# Fitting a minibinder to a helix and strand edge of aminoglycoside phosphotransferase

This site on aminoglycoside phosphotransferase poses two chemical problems side by side. An exposed strand edge needs backbone hydrogen bonds, while the neighbouring helix presents aromatic rings next to a charged arginine. An 81-residue minibinder has to meet both with one surface. All structures and binding outcomes here are computer predictions, not measurements.

Target sequence: MTALSLQDFVRWGVARAEAPDFVIQQALAVTDVLQVSTYARGSQRLVLVDHDRRYAYKLACTERGEQTSEVEASGAIAAPVAPAQWIEIAGVRVLQMEYVDHVVEDDRLREIDLARYPWVPLVDCVQIGWAADGSLVCFDAGQFGEHNREIFYQRLQIGAGGR

Starting binder: MTITATERQDGNKFIIDATVEEGDEIVDIRLEVYYDKNLENYVVDLFEVDPNEGPTLEASISFKTYKVAKDFAQEFIRNYR

A model of the two together, with the target as the first chain:
Amino acid sequence: MTALSLQDFVRWGVARAEAPDFVIQQALAVTDVLQVSTYARGSQRLVLVDHDRRYAYKLACTERGEQTSEVEASGAIAAPVAPAQWIEIAGVRVLQMEYVDHVVEDDRLREIDLARYPWVPLVDCVQIGWAADGSLVCFDAGQFGEHNREIFYQRLQIGAGGR
Amino acid sequence: MTITATERQDGNKFIIDATVEEGDEIVDIRLEVYYDKNLENYVVDLFEVDPNEGPTLEASISFKTYKVAKDFAQEFIRNYR
């Protein structure tokens, strides 16, 4: 491939990210070492996904984002979290998390047995997915808690009590 | 190196189809800009288009505003060289 490289596209996107300059520089350093195919900017973190879609690499844009990554790394949450650990890439400390099959469609979400997975309605924006080992996991621990339950039931038009 | 690009709107997506010629090599690429309700962001998808296999998603990035996402896609094609 002698034309445009994948890294040029992603790197251009990262350089134009709406994030603090130090986070942009960290993300650029990571993209110079890893083959990154995806960049996404959430409210608290910048997320890079490697070309093979095996891992997501999360860089905090805010203190709250860093706290969320610490929860994900430690598992200090009442839900299974996608396997995650702190690593260093190009001198940058990043949270590496297994990339999961995100359950997006409402019909797929309705099929989840909430008796088996009672933690699912507690996940902000229903950020859940199937890990490689077949387990259902949370991949974003931000804003986890009971306040999401009503939003979840209203989204899926399910009565109180999770049916 | 020569880049030929066309822009169009296909429903809710802004699309740039481009052919990149460098020496004997020809690469067809596509950029799609659209709003993703689940991400609550505007996404720019980059595809490499194979004449037989069709488009393959190569990269995906997102921005908060449509103008930034569309400008990015247009600037990328103009500066692909």

At the start, binder Ser60 and Ser62 pair with the backbone of the target strand at Ser37 and Tyr39. The binder's sheet and helix surround target Phe9, and its helix also covers target Trp12 and Arg16. Each mutant is built on the baseline, the best design so far, and compared with it.

## The sheet and helix facing the target's N-terminal region

Leu31Asp changes a leucine in the binder's third strand that rests against target Phe9. The predicted consequence is that binding worsens, so leucine stays. Aspartate only grazes the ring, and binder Ala59 loses contact with target Ser37. A short, charged side chain is probably a poor partner for this aromatic surface.

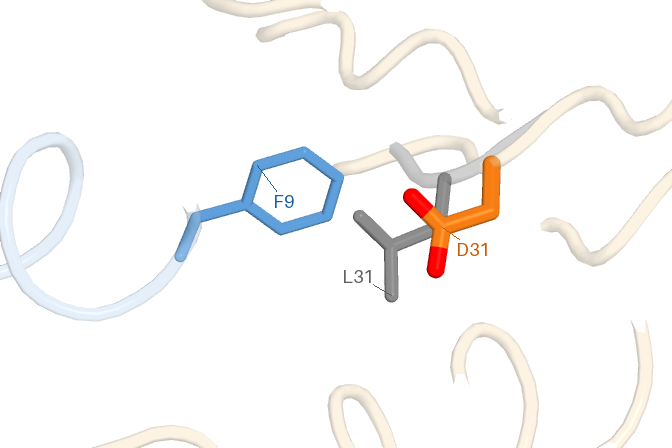
Leu31Asp beside target Phe9, with the old side chain gray, the new one orange and the target blue. Each close-up shows one of several predicted models, with close polar atoms joined by dashes; the discussion ignores those that don't recur across predictions.

Glu75Met replaces a glutamate on the binder's helix that forms a salt bridge with target Arg16. Carrying it, the binder is predicted to bind about like the baseline, which stands. Methionine lies against target Trp12 instead, so nonpolar contact may offset the lost charge pair.

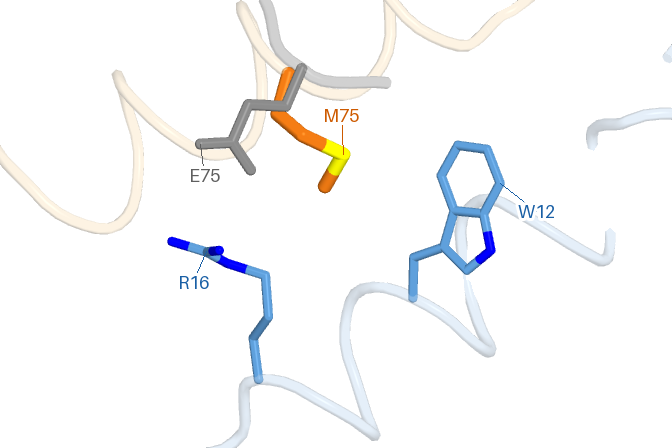
Glu75Met with target Trp12 and Arg16.

Glu22Tyr alters a second-strand residue that brushes target Thr2 and Ala3. This mutant is expected to engage the target about as tightly as the baseline does, and is not kept. Tyrosine finds no lasting partner, and binder Ala59 loses target Ser37. The original contact seems to contribute little.

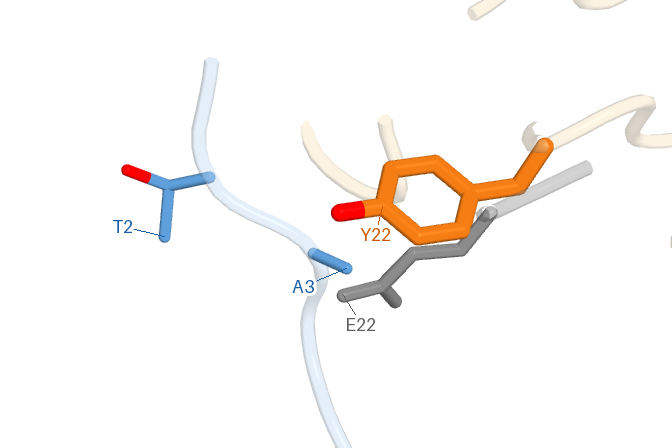
Glu22Tyr near target Thr2 and Ala3.

## The loops and helix ends

Leu39Phe/Val68Ile changes a loop residue and a helix residue, neither in steady contact with the target. Introduced together, the edits improve the predicted affinity, and this mutant becomes the baseline. Phe39 reaches target His102, and Ile68 meets target Glu18. Larger side chains plausibly close gaps at the rim, though neither edit can be credited alone.

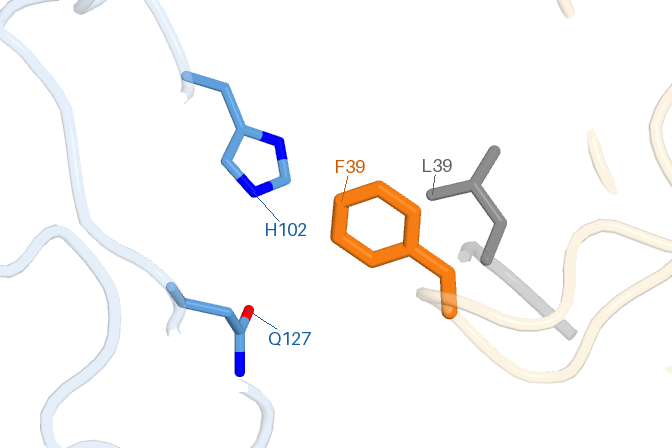
Leu39Phe with target His102 and Gln127.

Asn79Leu/Tyr80Ile edits the end of the binder's helix, where Asn79 leans on target Trp12 and Tyr80 now only skims target Ala3, Leu4 and Ser5. Following these edits, modelled binding is essentially unaltered, and both are set aside. Leu79 keeps the tryptophan contact, Ile80 settles on target Leu4, and binder Val27 gains target Met1. The contacts do not explain why this extra packing brings no gain.

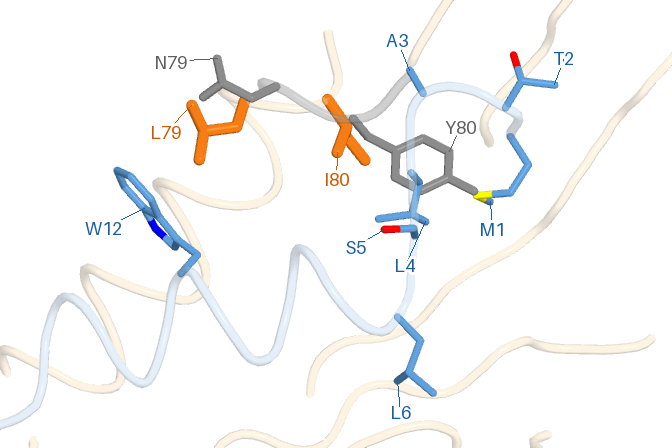
Asn79Leu/Tyr80Ile with target Met1 through Leu6 and Trp12.

Tyr80Phe removes the hydroxyl from that same lightly engaged tyrosine. The edit leaves predicted binding basically where it was, and the baseline stands. Phenylalanine rests on target Leu4, as isoleucine does, suggesting that this position tolerates several bulky side chains.

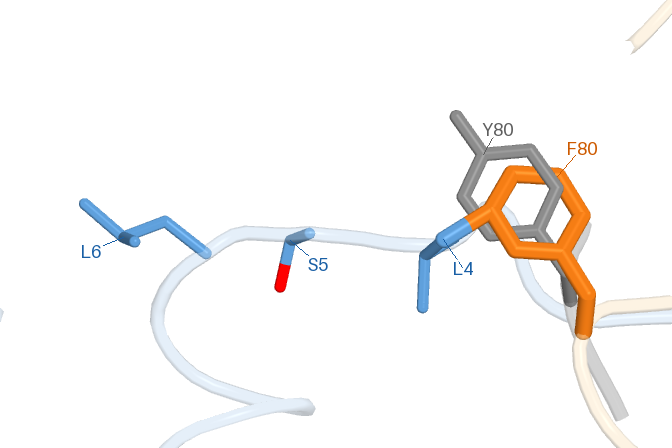
Tyr80Phe beside target Leu4, Ser5 and Leu6.

Asn38Lys changes a loop asparagine in faint contact with target Val104, Cys125 and Arg155. The computed result is that binding worsens, so asparagine stays. Lysine makes a hydrogen bond to target His102 but brings positive charge close to target Arg155. The repulsion probably outweighs the new bond.

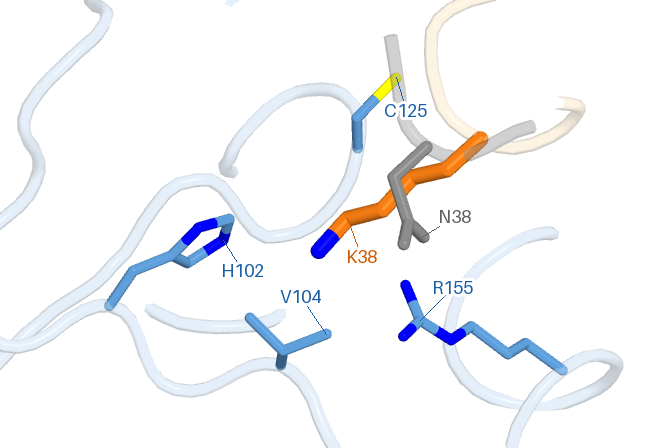
Asn38Lys among target His102, Val104, Cys125 and Arg155.

## The core around target Phe9

Leu46Lys replaces a fourth-strand leucine lying against target Phe9. With this edit, the binder is predicted to bind worse than the baseline, and lysine is not adopted. It still touches the ring, so the likely cost is placing a charge in nonpolar surroundings with little water.

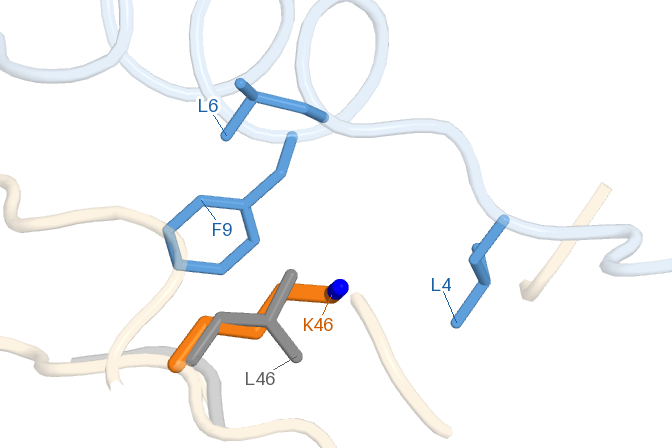
Leu46Lys with target Leu4, Leu6 and Phe9.

Ala59Leu enlarges a residue that touches target Phe9 from the fifth strand, the one paired with the target. The mutant is predicted to engage far less tightly than the baseline does, so alanine remains. Leucine contacts target Leu6, Phe9, Val10 and Ser37, but more contact need not mean a better fit. Its bulk may crowd the junction and strain the strand pairing.

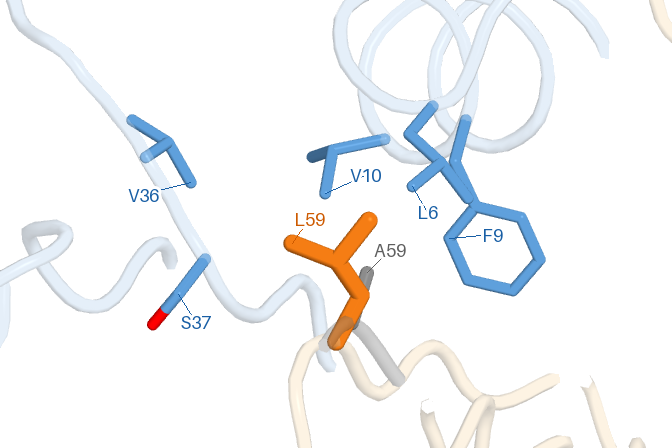
Ala59Leu among target Leu6, Phe9, Val10, Val36 and Ser37.

Ile61Val shortens a side chain on the same strand that contacts target Phe9, Val10, Gly13 and Tyr39. Once introduced, it gives an improved computed affinity and joins the baseline. Valine gives up target Val10 and keeps the other partners. Removing one carbon may let the two surfaces seat more comfortably.

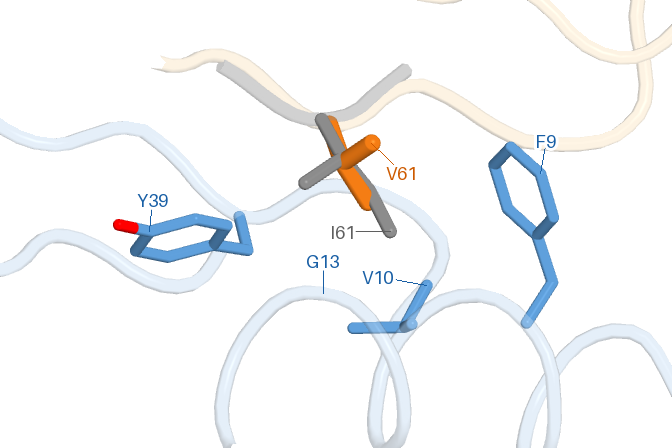
Ile61Val with target Phe9, Val10, Gly13 and Tyr39.

Leu31Trp returns to the third-strand leucine on target Phe9. Following this edit, predicted binding is sharply reduced, and leucine stays. Tryptophan touches Phe9, but binder Val44 no longer does. New contacts from binder Asn38, Glu40 and Asn41 to target His102, Cys125 and Arg41, respectively, do not compensate. Taken with the aspartate mutant, this suggests that position 31 needs a nonpolar side chain of moderate size.

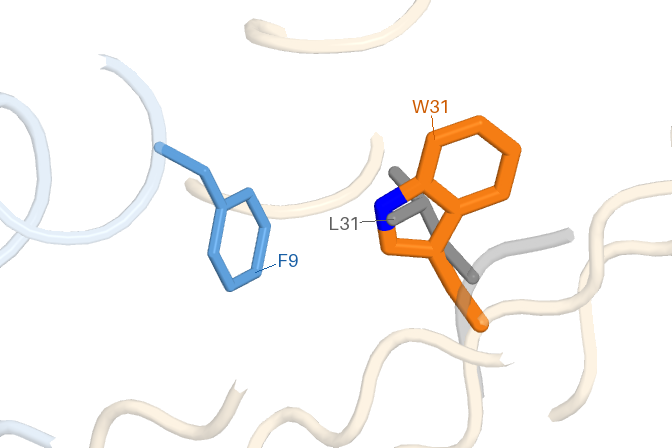
Leu31Trp beside target Phe9.

Val61Gln/Glu75Gly changes the valine against target Phe9, Gly13 and Tyr39, along with the glutamate that now touches target Trp12 while pairing with Arg16. Together they push modelled binding steeply downward and are dropped. Gln61 hydrogen-bonds to the backbone of target Phe9 and Val10 and retains both aromatic contacts, while Gly75 hardly reaches Trp12. Binder Val44, Phe72 and Asn79 lose target Phe9, Arg16 and Trp12, respectively. A larger polar group in the core, a helix loosened by glycine, or both could be responsible.

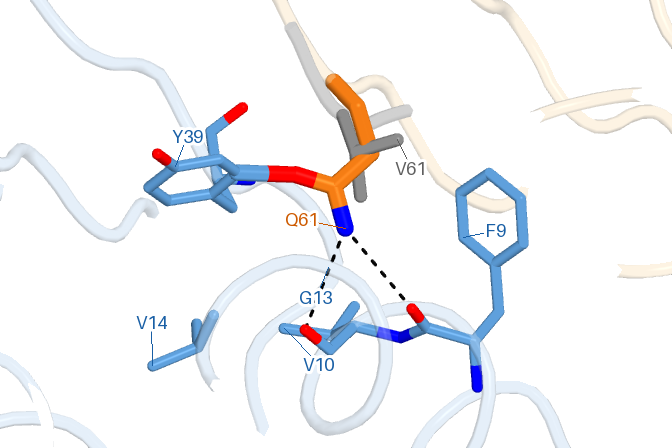
Val61Gln with target Phe9, Val10, Gly13, Val14 and Tyr39.

## The binder's helix and tail

Phe72Met replaces a helix residue whose ring spans target Phe9, Trp12, Gly13 and Arg16. Here the prediction is that binding holds, and the baseline is unchanged. Methionine keeps all these partners except Gly13, so a flexible nonpolar chain apparently fills much the same space.

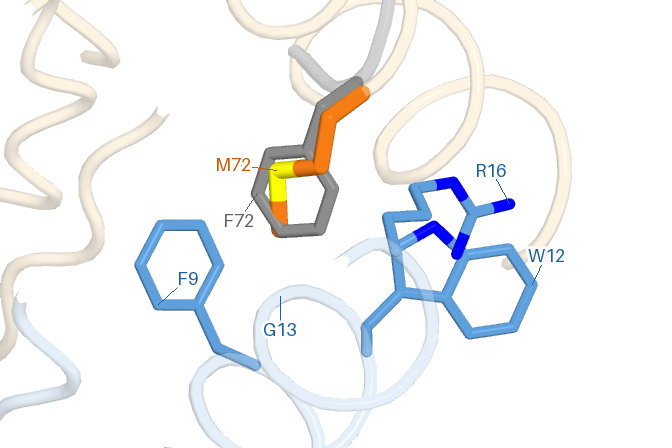
Phe72Met against target Phe9, Trp12, Gly13 and Arg16.

Arg81Lys swaps the binder's C-terminal residue, which grazes target Ala3 and Leu4. Carrying lysine, the binder is expected to bind much like the baseline, so arginine remains. Lysine has no persistent target contact, consistent with a tail that contributes little.

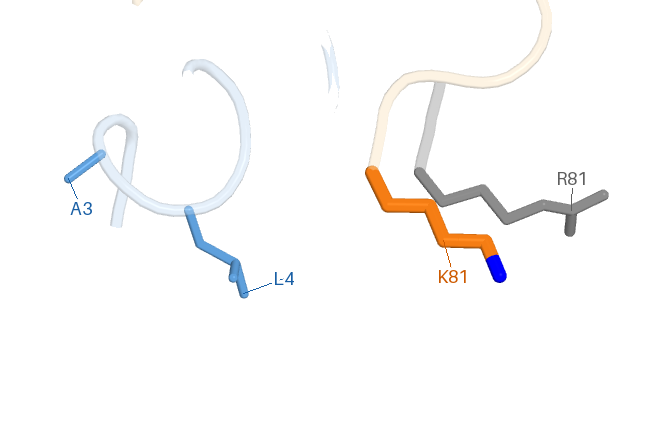
Arg81Lys near target Ala3 and Leu4.

## The paired strand and its flanks

Phe39His/Ser62Tyr changes the loop ring now resting on target His102 and Phe139, and a serine hydrogen-bonded to the backbone of target Tyr39 and Arg41. The mutant is modelled to engage about as tightly as the baseline does, and is not carried forward. His39 has no steady partner, and binder Asn38 loses a hydrogen bond to target Arg155. Tyr62 keeps the strand pairing and lies across target Thr38 and Ala40. Binder Asn41 takes up bonding to target Arg41, while binder Leu46 and Glu48 reach target Met1. Gains and losses may cancel.

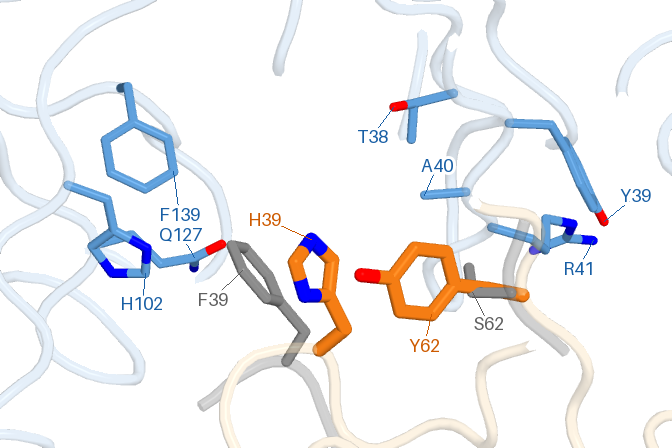
Phe39His/Ser62Tyr with target Thr38 through Arg41, His102, Gln127 and Phe139.

Leu46Ile/Leu57Lys alters the fourth-strand leucine on target Phe9 and a fifth-strand leucine that just brushes target Arg53. Introduced together, they give a greatly improved predicted affinity and form the new baseline. Ile46 touches target Leu4 as well as Phe9. Lys57 hydrogen-bonds to the backbone of target Leu4 and lies along Leu6. Binder Ala59 regains target Ser37, and binder Asn41 and Tyr80 bond to the backbone of target Arg41 and Ala3, respectively. The pair probably secures the target's N-terminal segment, though each edit's share is unknown.

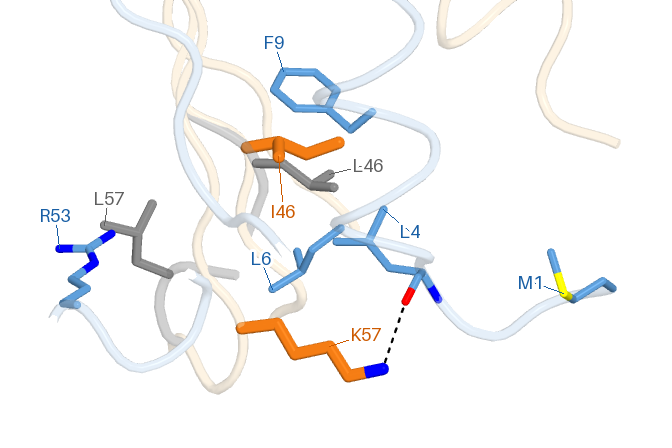
Leu46Ile/Leu57Lys with target Met1, Leu4, Leu6, Phe9 and Arg53.

Phe63Asp replaces a fifth-strand ring lying over target Gly13 and Arg16. Following this edit, predicted binding is greatly reduced, and phenylalanine stays. The mutant cannot be placed reliably on the target, so its contacts are unknown. Aspartate presumably cannot cover the flat patch that glycine leaves on the target helix, even with an arginine nearby.

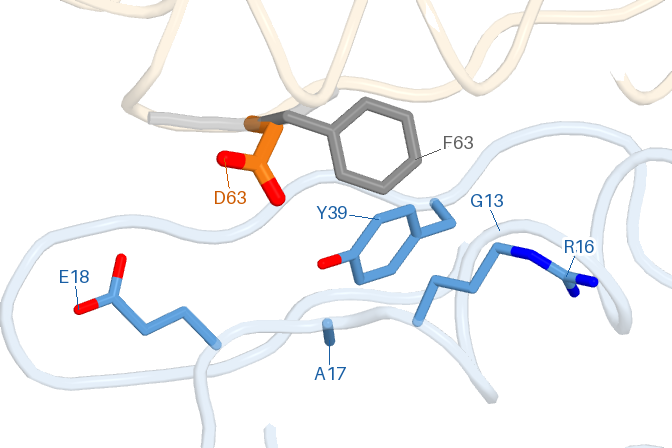
Phe63Asp with target Gly13, Arg16, Ala17, Glu18 and Tyr39.

## The whole interface

The best design carries Leu39Phe/Leu46Ile/Leu57Lys/Ile61Val/Val68Ile. It is predicted to bind far better than the start, with a confidently modelled interface.

Final binder: MTITATERQDGNKFIIDATVEEGDEIVDIRLEVYYDKNFENYVVDIFEVDPNEGPTKEASVSFKTYKIAKDFAQEFIRNYR

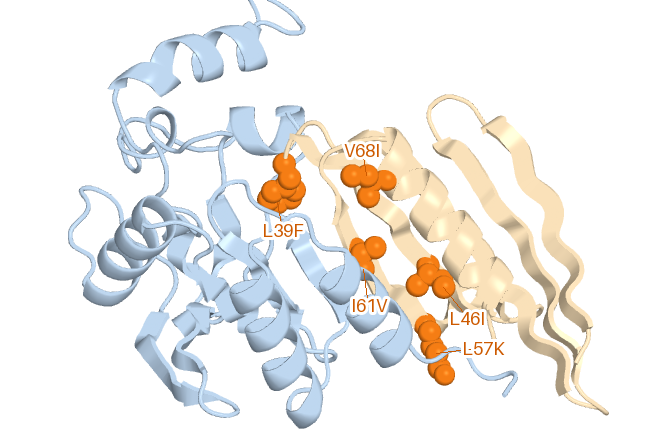
The final complex, with the target pale blue, the binder pale orange and side chains that differ from the start as orange spheres.

The predictions favor a binder that pairs its backbone at positions 60 and 62 with the target strand and encloses target Phe9 in closely sized nonpolar side chains: Leu31, Val44, Ile46, a small Ala59 and a compact Val61. Along the target helix, they favor keeping binder Phe63 and a large nonpolar residue, phenylalanine or methionine, at position 72. Binder Phe76 also covers this helix, though, like Val44, it is never varied.

At the rim, the favored binder residues come as pairs: bulky Phe39 with Ile68, and Lys57, which reaches the target's N-terminal backbone, with core Ile46. Binder positions 22, 79, 80 and 81 tolerate the replacements tried, and position 75 accepts methionine. The changes to avoid are charge at 31, 46 or 63, extra bulk at 31 or 59, positive charge at 38 beside target Arg155, and glutamine at 61 combined with glycine at 75.